# Fitting a nanobody to a four-helix bundle

The target is a four-helix bundle protein from an Acidobacteriota bacterium: MARASFWLSHGSMGIKRLDDLVAFKEAVAFKVEVYALVRRSAGADRDFRYRDQLFDAASSVEANIAEGWRRFAAPDMIRFLRYATGSLEEARVRLLDGVDRGYFTREACDGALVHAARCGAATTNLIKSLERFRK

The starting binder is a 117-residue nanobody: QVQLQESGGGLVQPGGSLRLSCAASGSISSYDVVGWYRQAPGKQREPVAISLSPDFTLYAEPVKGRFTISRDNAQNKVYLQMNSLKPEDTAVYYCWLNDLLDNEESWGQGTQVTVSS

This is the structural model for those sequences.
Amino acid sequence: MARASFWLSHGSMGIKRLDDLVAFKEAVAFKVEVYALVRRSAGADRDFRYRDQLFDAASSVEANIAEGWRRFAAPDMIRFLRYATGSLEEARVRLLDGVDRGYFTREACDGALVHAARCGAATTNLIKSLERFRK
Amino acid sequence: QVQLQESGGGLVQPGGSLRLSCAASGSISSYDVVGWYRQAPGKQREPVAISLSPDFTLYAEPVKGRFTISRDNAQNKVYLQMNSLKPEDTAVYYCWLNDLLDNEESWGQGTQVTVSS
């Protein structure tokens, strides 16, 4: 009876490391850029509902990737990675809504949007690789 | 895009072992995912194993506990150790690499594994 056992069959390097995953690294970078953008905009920072909804969406991207990463089975991991793509789209839309509200210029968002695009690509491609193990 | 060439296939008796090797024409360190697929006569190509990191691998149910994937970035090689081989493992085995950011895949030419007495 085969088992996926992170804790029982470490290789020479030992443990699965989340920060080696390109999707997670880009999610963290995106979140950090979003926090910095809001902090630099008095309008955004004082709009508590806008700020909280954007921060929740941005932080949920990395949280869902992290949750998926500690799963043992591909279907469970895929489910959480799909949640992460949903949070990423929500955060991207809310960020651009901040441009519409006059909190940011579109150009100020470019750094965050590059990380969002990279996170989305890596997450989608990871899902595709894992889906090959589903029936 | 690197070129991949498998070796180590052949004819083996049930219960035997083989080690497949996949040599890359260049560096594989930039590829996030490495894997092995197989295709039996008249069947679709199916996944056997993938590795996202040295310590994170997934195996198809029929091969769990019997097969082990590994990679050597310094030598630009990927391996598949196959133990306790069964007739249903008979297939052409393909090496595969994927770069997640660019979704760039490379496939090997395949190596035949035949398990028969």

The site is largely helical. The nanobody's CDR2 loop covers a hydrophobic patch formed by target Trp69, Met77, Leu126 and Phe133. CDR3 reaches from target Val22 and Arg118 to Arg132, while framework residues Tyr37 and Pro47 also meet that last arginine. Numbering is sequential along each chain, not by an antibody scheme.

All structures and changes in binding here are computed, not measured. Each trial mutates the reference, the best design so far, beginning with the starting nanobody.

## Trial 1

Asp55Ile and Tyr59Met alter CDR2, where Asp55 grazes target Gly14 and Ile15, and Tyr59 grazes target Phe133. Which way does the predicted affinity move?

Result: Downward, so the reference stays. The binder shifts: Ile55 rests on target Arg17, Met59 brushes target Ser5, Phe6 and Trp7, and Leu58 leaves target Phe133. Losing that hydrophobic contact may contribute.

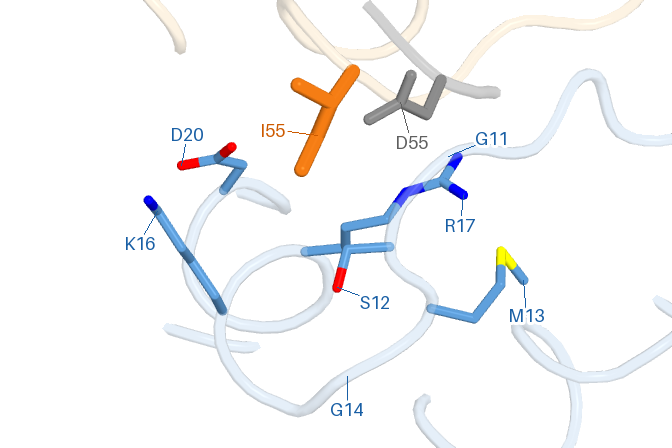
Asp55Ile, with the old side chain gray, the new one orange, and target residues including Gly14 and Arg17 blue. Dashes in these pictures mark polar contacts in a single prediction; the text goes by what most predictions agree on, which may be fewer bonds.

## Trial 2

Asp55Asn neutralizes the same aspartate, while Leu101Arg replaces a CDR3 leucine lying against target Val22 and Arg118. How does this variant bind compared with the reference?

Result: It is predicted to bind far more weakly and is dropped. No reliable pose emerges, although a positive charge beside target Arg118 is a plausible liability.

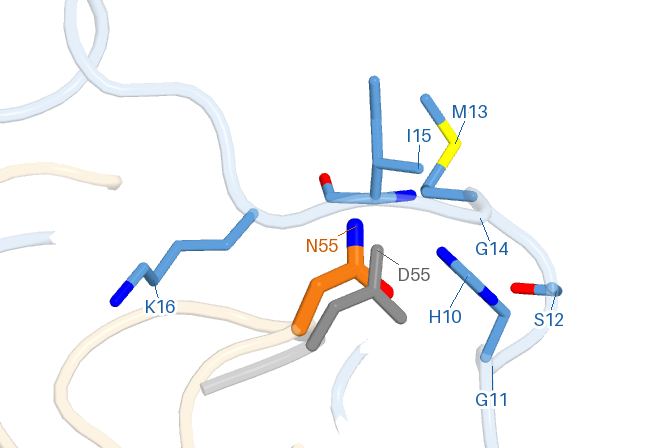
Asp55Asn, overlaid on the earlier pose near target Gly14 and Ile15.

## Trial 3

Leu52Ile and Leu58Phe change two CDR2 leucines, the first touching target Trp69 and Leu126, the second target Phe133. Does the variant still hold the target as well?

Result: No, it is predicted to hold less well, and neither mutation is kept. Ile52 retains its partners and adds target Leu130; Phe58 trades target Phe133 for Ala73, Ala74, Met77 and Leu130. These contacts do not readily explain the decline.

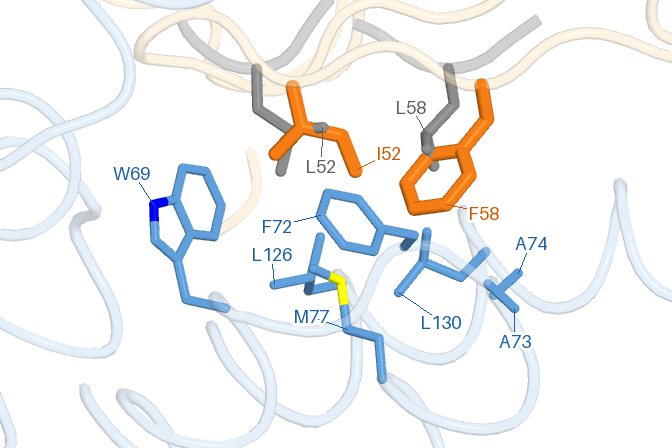
Leu52Ile and Leu58Phe among target Trp69, Met77, Leu126 and Leu130.

## Trial 4

Phe56Trp enlarges a CDR2 ring resting on target Trp69 and Met77, and Leu58Gln makes a neighbor of target Phe133 polar. Would this variant lose grip?

Result: No, its modelled grip tightens, and it becomes the reference. Trp56 keeps both partners, adds target Phe72 and Leu130, and hydrogen-bonds to the backbone of target Trp69. Gln58 meets target Ala73 and bonds to the backbone of target Phe72 and Ala74. Both side chains bring hydrogen-bond donors their predecessors lacked, so either could be helping.

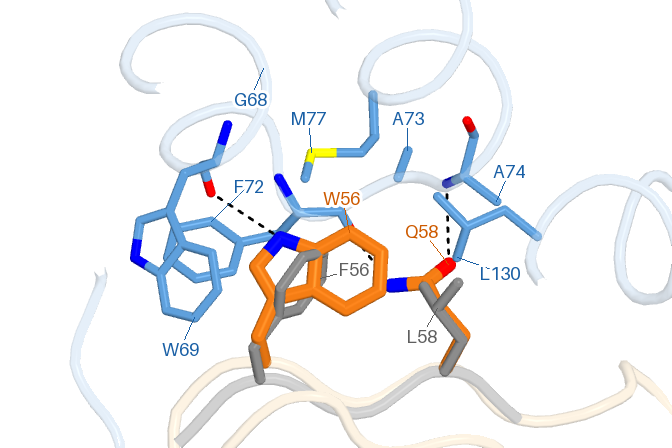
Phe56Trp and Leu58Gln near target Trp69, Phe72 and Ala74, with the old binder overlaid on the new pose.

## Trial 5

Tyr31Asp changes a CDR1 residue that skims target Lys16. Glu105Tyr replaces the CDR3 glutamate forming a salt bridge with target Arg132. In which direction does affinity move?

Result: Sharply downward in the prediction, and the reference stands. There is no trustworthy pose, but tyrosine cannot supply the salt bridge's negative charge, which is a likely cost.

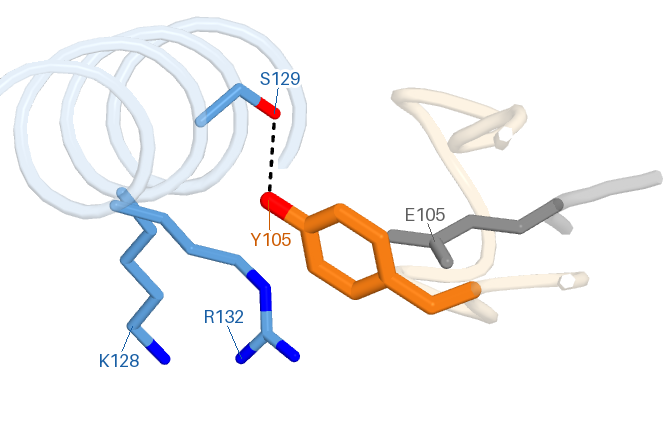
Glu105Tyr beside target Lys128, Ser129 and Arg132.

## Trial 6

Asp32Phe replaces a CDR1 contact with target Val22, and Asp55Lys reverses a charge now just touching target Phe72. How does binding compare with the reference?

Result: Computed binding is much weaker, so both are discarded. Phe32 only brushes target Ile15, and Lys55 stays marginal. Although Tyr31 picks up target Val22 and Leu52 gains target Met77, the new ring finds little to bury itself against, which may be unfavorable.

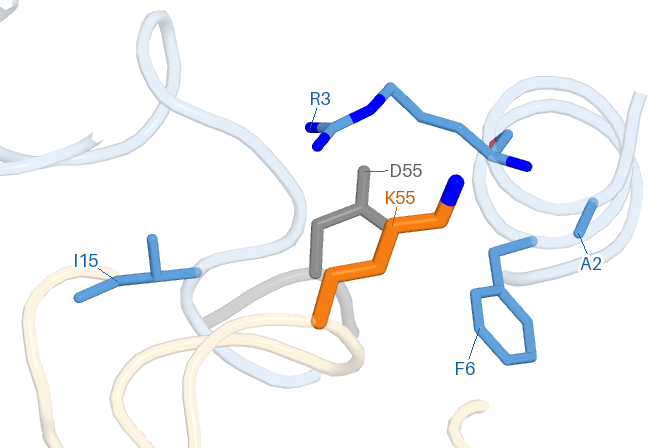
Asp55Lys with target Ala2, Arg3, Phe6 and Ile15.

## Trial 7

Pro54Tyr replaces a CDR2 proline lying on target Ile15. Gln58Phe replaces the glutamine bonded to the backbone of target Phe72 and Ala74. Does the variant hold on as well as before?

Result: No, it is expected to hold far less well and is set aside. Its placement is uncertain. Phenylalanine cannot make glutamine's side-chain hydrogen bonds, and removing proline may also loosen the loop.

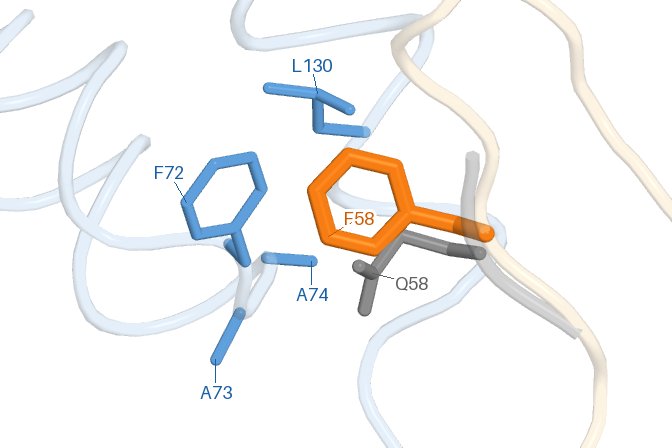
Gln58Phe, overlaid on the earlier pose beside target Phe72, Ala73 and Ala74.

## Trial 8

Trp56Val shrinks the residue nestled among target Trp69, Phe72, Met77 and Leu130. Asn103Gln lengthens a CDR3 side chain touching target Asn125. If made, would this variant lose grip?

Result: Yes, its predicted grip loosens greatly, leaving the reference unchanged. No dependable pose is found. Valine is probably too small to replace an aromatic ring here, though Gln103 may share the blame.

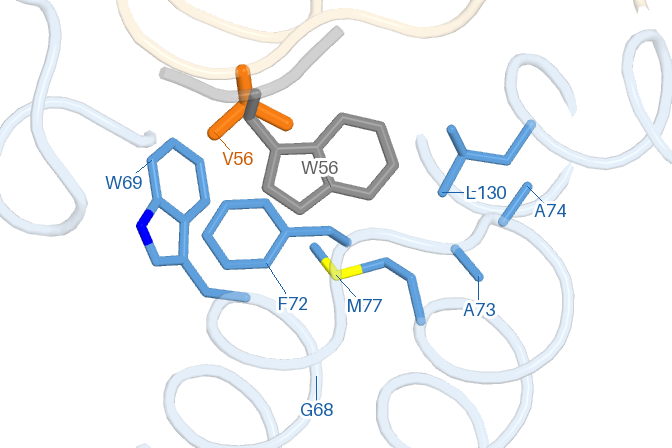
Trp56Val, overlaid on the earlier pose among target Trp69, Phe72 and Met77.

## Trial 9

Ile50Met alters a CDR2 contact with target Phe133, and Asn98Leu replaces a CDR3 residue hydrogen-bonded to target Ser129. Which way does affinity go?

Result: Strongly upward in the prediction, making this the reference. Met50 reaches target Leu130 as well as Phe133, while Leu98 only skims target Asn125 and Ser129. The longer, flexible methionine may fill the hydrophobic patch better, but the two effects cannot be separated.

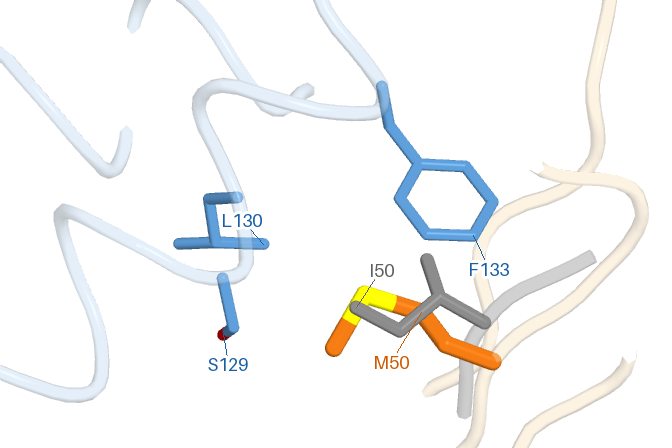
Ile50Met beside target Ser129, Leu130 and Phe133.

## Trial 10

Ser53Glu changes a CDR2 serine against target Trp69. Asp55Thr replaces an aspartate that now forms a salt bridge with target Arg17. How does this variant bind relative to the reference?

Result: Its modelled binding is far weaker, and it is rejected. The pose shifts, leaving Glu53 grazing target Ser9 and Thr55 grazing target Phe72. Ser30 and Asp32 engage target Lys16, but Asp32 leaves target Val22, and Leu52 loses target Trp69 and Leu126. The new polar contacts apparently cannot repay the lost packing and Arg17 bridge.

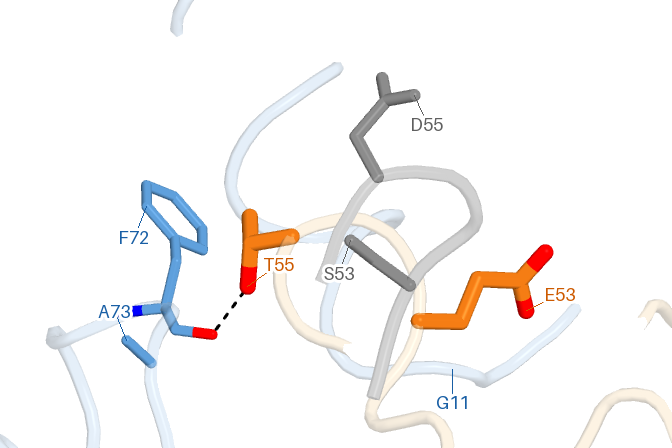
Ser53Glu and Asp55Thr with target Gly11, Phe72 and Ala73, the old binder overlaid on the new pose.

## Trial 11

Leu52Ala trims the leucine on target Trp69 and Leu126, while Thr57Glu charges a CDR2 position at the edge of target Phe72. Does the variant hold the target equally well?

Result: No, its predicted hold is much poorer, so neither carries forward. No convincing pose emerges; alanine probably leaves a gap between those hydrophobic target residues.

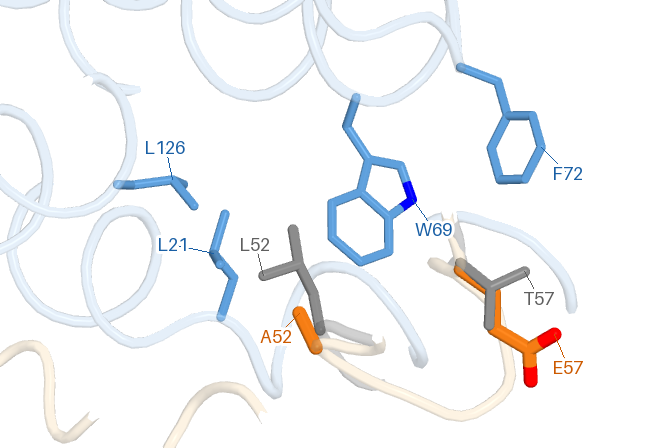
Leu52Ala and Thr57Glu, overlaid on the earlier pose near target Trp69, Phe72 and Leu126.

## Trial 12

Leu52Val shortens that same leucine, and Leu101Arg replaces the one against target Val22 and Arg118. Would the nanobody lose grip?

Result: Yes, its computed grip loosens severely, and the reference remains. The pose is unresolved. Valine may fall short of leucine's partners, and target Arg118 may repel the new arginine, as suspected in Trial 2.

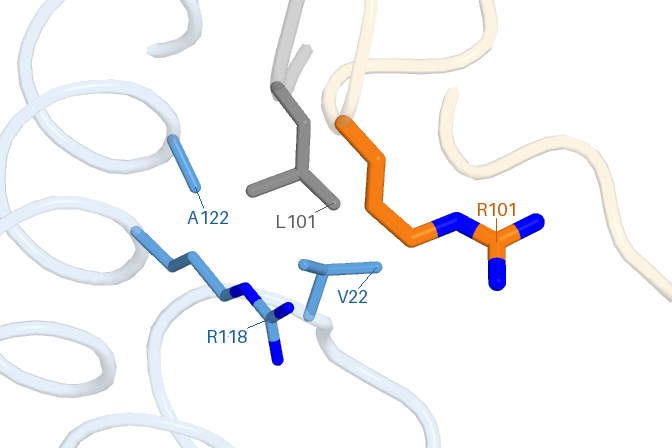
Leu101Arg near target Val22, Arg118 and Ala122.

## Trial 13

Leu101Met keeps the neighbor of target Val22 and Arg118 hydrophobic. Asp102Glu lengthens a CDR3 residue with no lasting target contact. Where does predicted affinity move?

Result: Downward, and the pair is dropped. Met101 touches the same partners, and Glu102 still has none, so the contacts leave this loss unexplained.

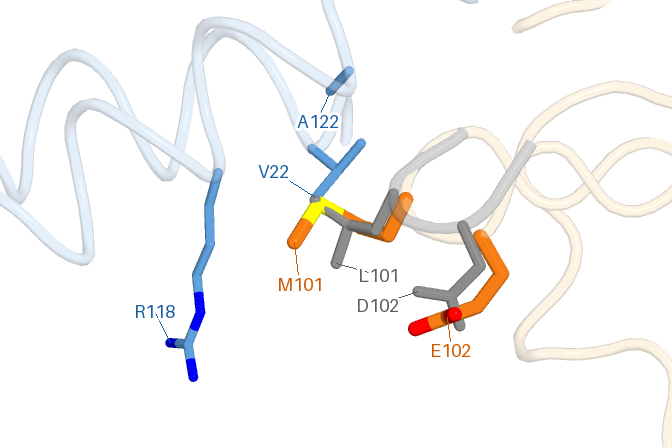
Leu101Met and Asp102Glu with target Val22, Arg118 and Ala122.

## Trial 14

Asp32Glu extends the residue on target Val22. Trp56His puts a smaller ring where tryptophan meets target Trp69, Phe72, Met77 and Leu130. How does binding compare with the reference?

Result: It is predicted to be tighter, and this variant becomes the reference. Glu32 lies against target Ile15, Leu21 and Val22, hydrogen-bonding to the last one's backbone, while His56 retains only target Met77.

The binder shifts, bringing Ala24 onto target Met13, Ile28 onto target Ser12, and Tyr31 into a backbone hydrogen bond with target Gly14. Gln58 loses its bond to target Ala74, and Tyr37 and Leu100 lose packing against target Arg132 and Val22, respectively. Closer engagement of the target's N-terminal loop plausibly outweighs these losses.

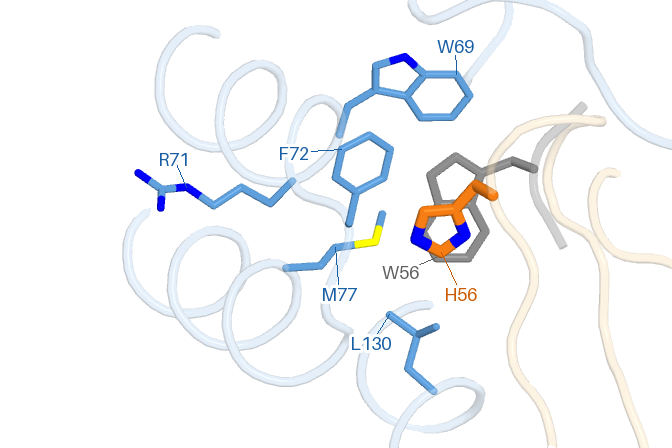
Trp56His among target Trp69, Phe72, Met77 and Leu130.

## Trial 15

Tyr59Arg and Asp102Gly replace residues that lightly touch target Phe133 and Asn125, respectively. Does this variant still hold on as well?

Result: No, it is predicted to hold less well and is not kept. Arg59 remains peripheral, and Gly102 makes no steady contact. Met50 gains target Ser129, and Pro54 and Arg71 of the binder gain target Met13. However, the loop contacts just acquired by Ala24, Ile28 and Tyr31 disappear, which may explain the decline.

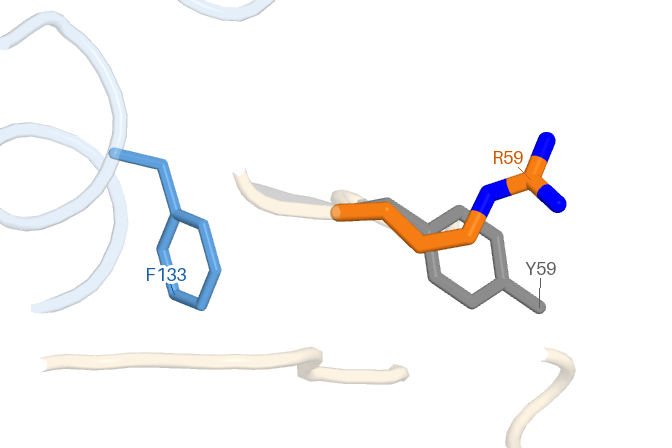
Tyr59Arg beside target Phe133, with the old binder overlaid on the new pose.

## Trial 16

Leu97Pro and Leu101Ala replace CDR3 leucines resting on target Met13 and Arg118, respectively. Would this variant lose grip?

Result: Yes, its expected grip is far looser, so both leucines stay. It cannot be placed reliably. Proline may distort the base of CDR3, and both mutations remove hydrophobic surface.

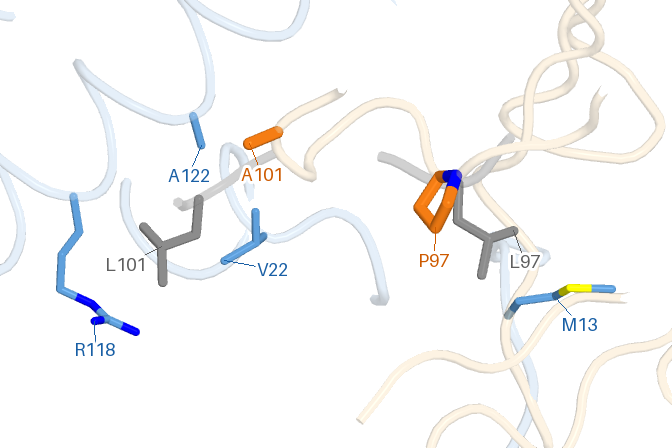
Leu97Pro and Leu101Ala, overlaid on the earlier pose near target Met13 and Arg118.

## Trial 17

Ile28Leu moves a side-chain branch in CDR1 against target Ser12 and Met13, while Asn103Gln lengthens the contact with target Asn125. Which way does predicted affinity move?

Result: Steeply downward, and the reference stands. Gln103 keeps its partner, but Leu28 disengages, Ala24 and Val34 leave target Met13, and Tyr31 loses its bond to target Gly14. New contacts from Pro54 to target Met13 and Leu100 to target Ala122 apparently cannot compensate. The fit around the loop may depend on isoleucine's shape, although Gln103 is not cleared.

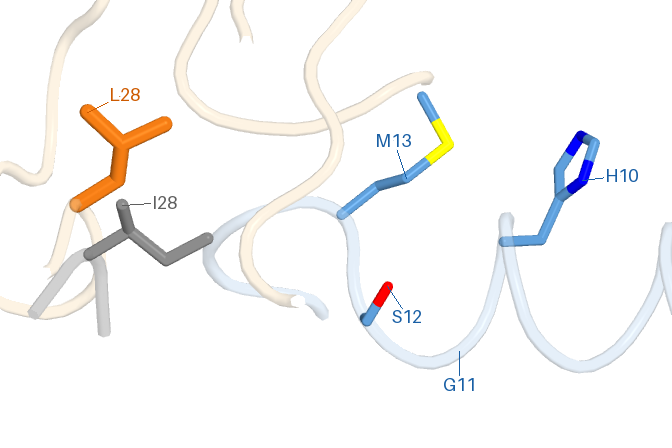
Ile28Leu beside target His10, Gly11, Ser12 and Met13.

## What this target wants

The best design comes from Trial 14 and is predicted to bind far better than the start. It carries Asp32Glu, Ile50Met, Phe56His, Leu58Gln and Asn98Leu: QVQLQESGGGLVQPGGSLRLSCAASGSISSYEVVGWYRQAPGKQREPVAMSLSPDHTQYAEPVKGRFTISRDNAQNKVYLQMNSLKPEDTAVYYCWLLDLLDNEESWGQGTQVTVSS

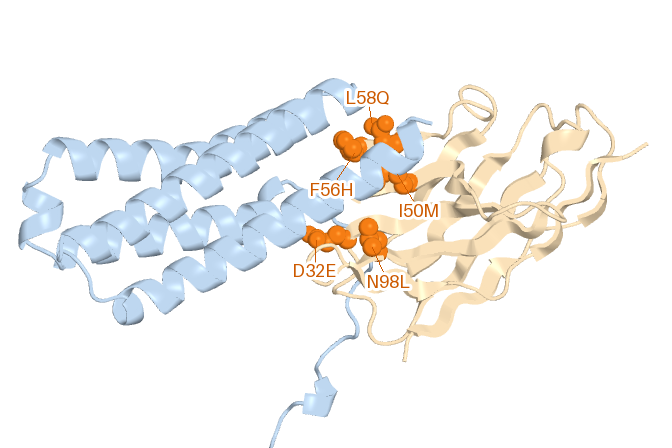
The final complex, with the target pale blue, the binder pale orange, and side chains that differ from the start as orange spheres.

This interface is modelled with confidence, but every trial pairs two mutations, so preferences at single positions remain inferences.

On the helices, the predictions favor hydrophobic side chains with enough reach: Met50 against target Leu130 and Phe133, Leu52 against target Trp69 and Leu126, Leu100 against target Asn125 and Leu126, and Leu101 along target Arg118. Around these, they favor a ring at binder position 56, glutamine at 58, leucine at 98 in combination with Met50, and Glu105 with Tyr37 to hold target Arg132.

At the target's N-terminal loop, they favor a close fit. Ile28, Val34 and Leu97 gather around target Met13, Tyr31 and Leu52 pair with the target backbone, and Glu32 reaches the backbone of nearby target Val22.

The predictions argue against shrinking binder Leu52, placing arginine at 101 or phenylalanine at 58, and removing the charge at 105. Every variant replacing binder Asp55 also fares worse, as do those containing the seemingly mild Ile28Leu or Asn103Gln.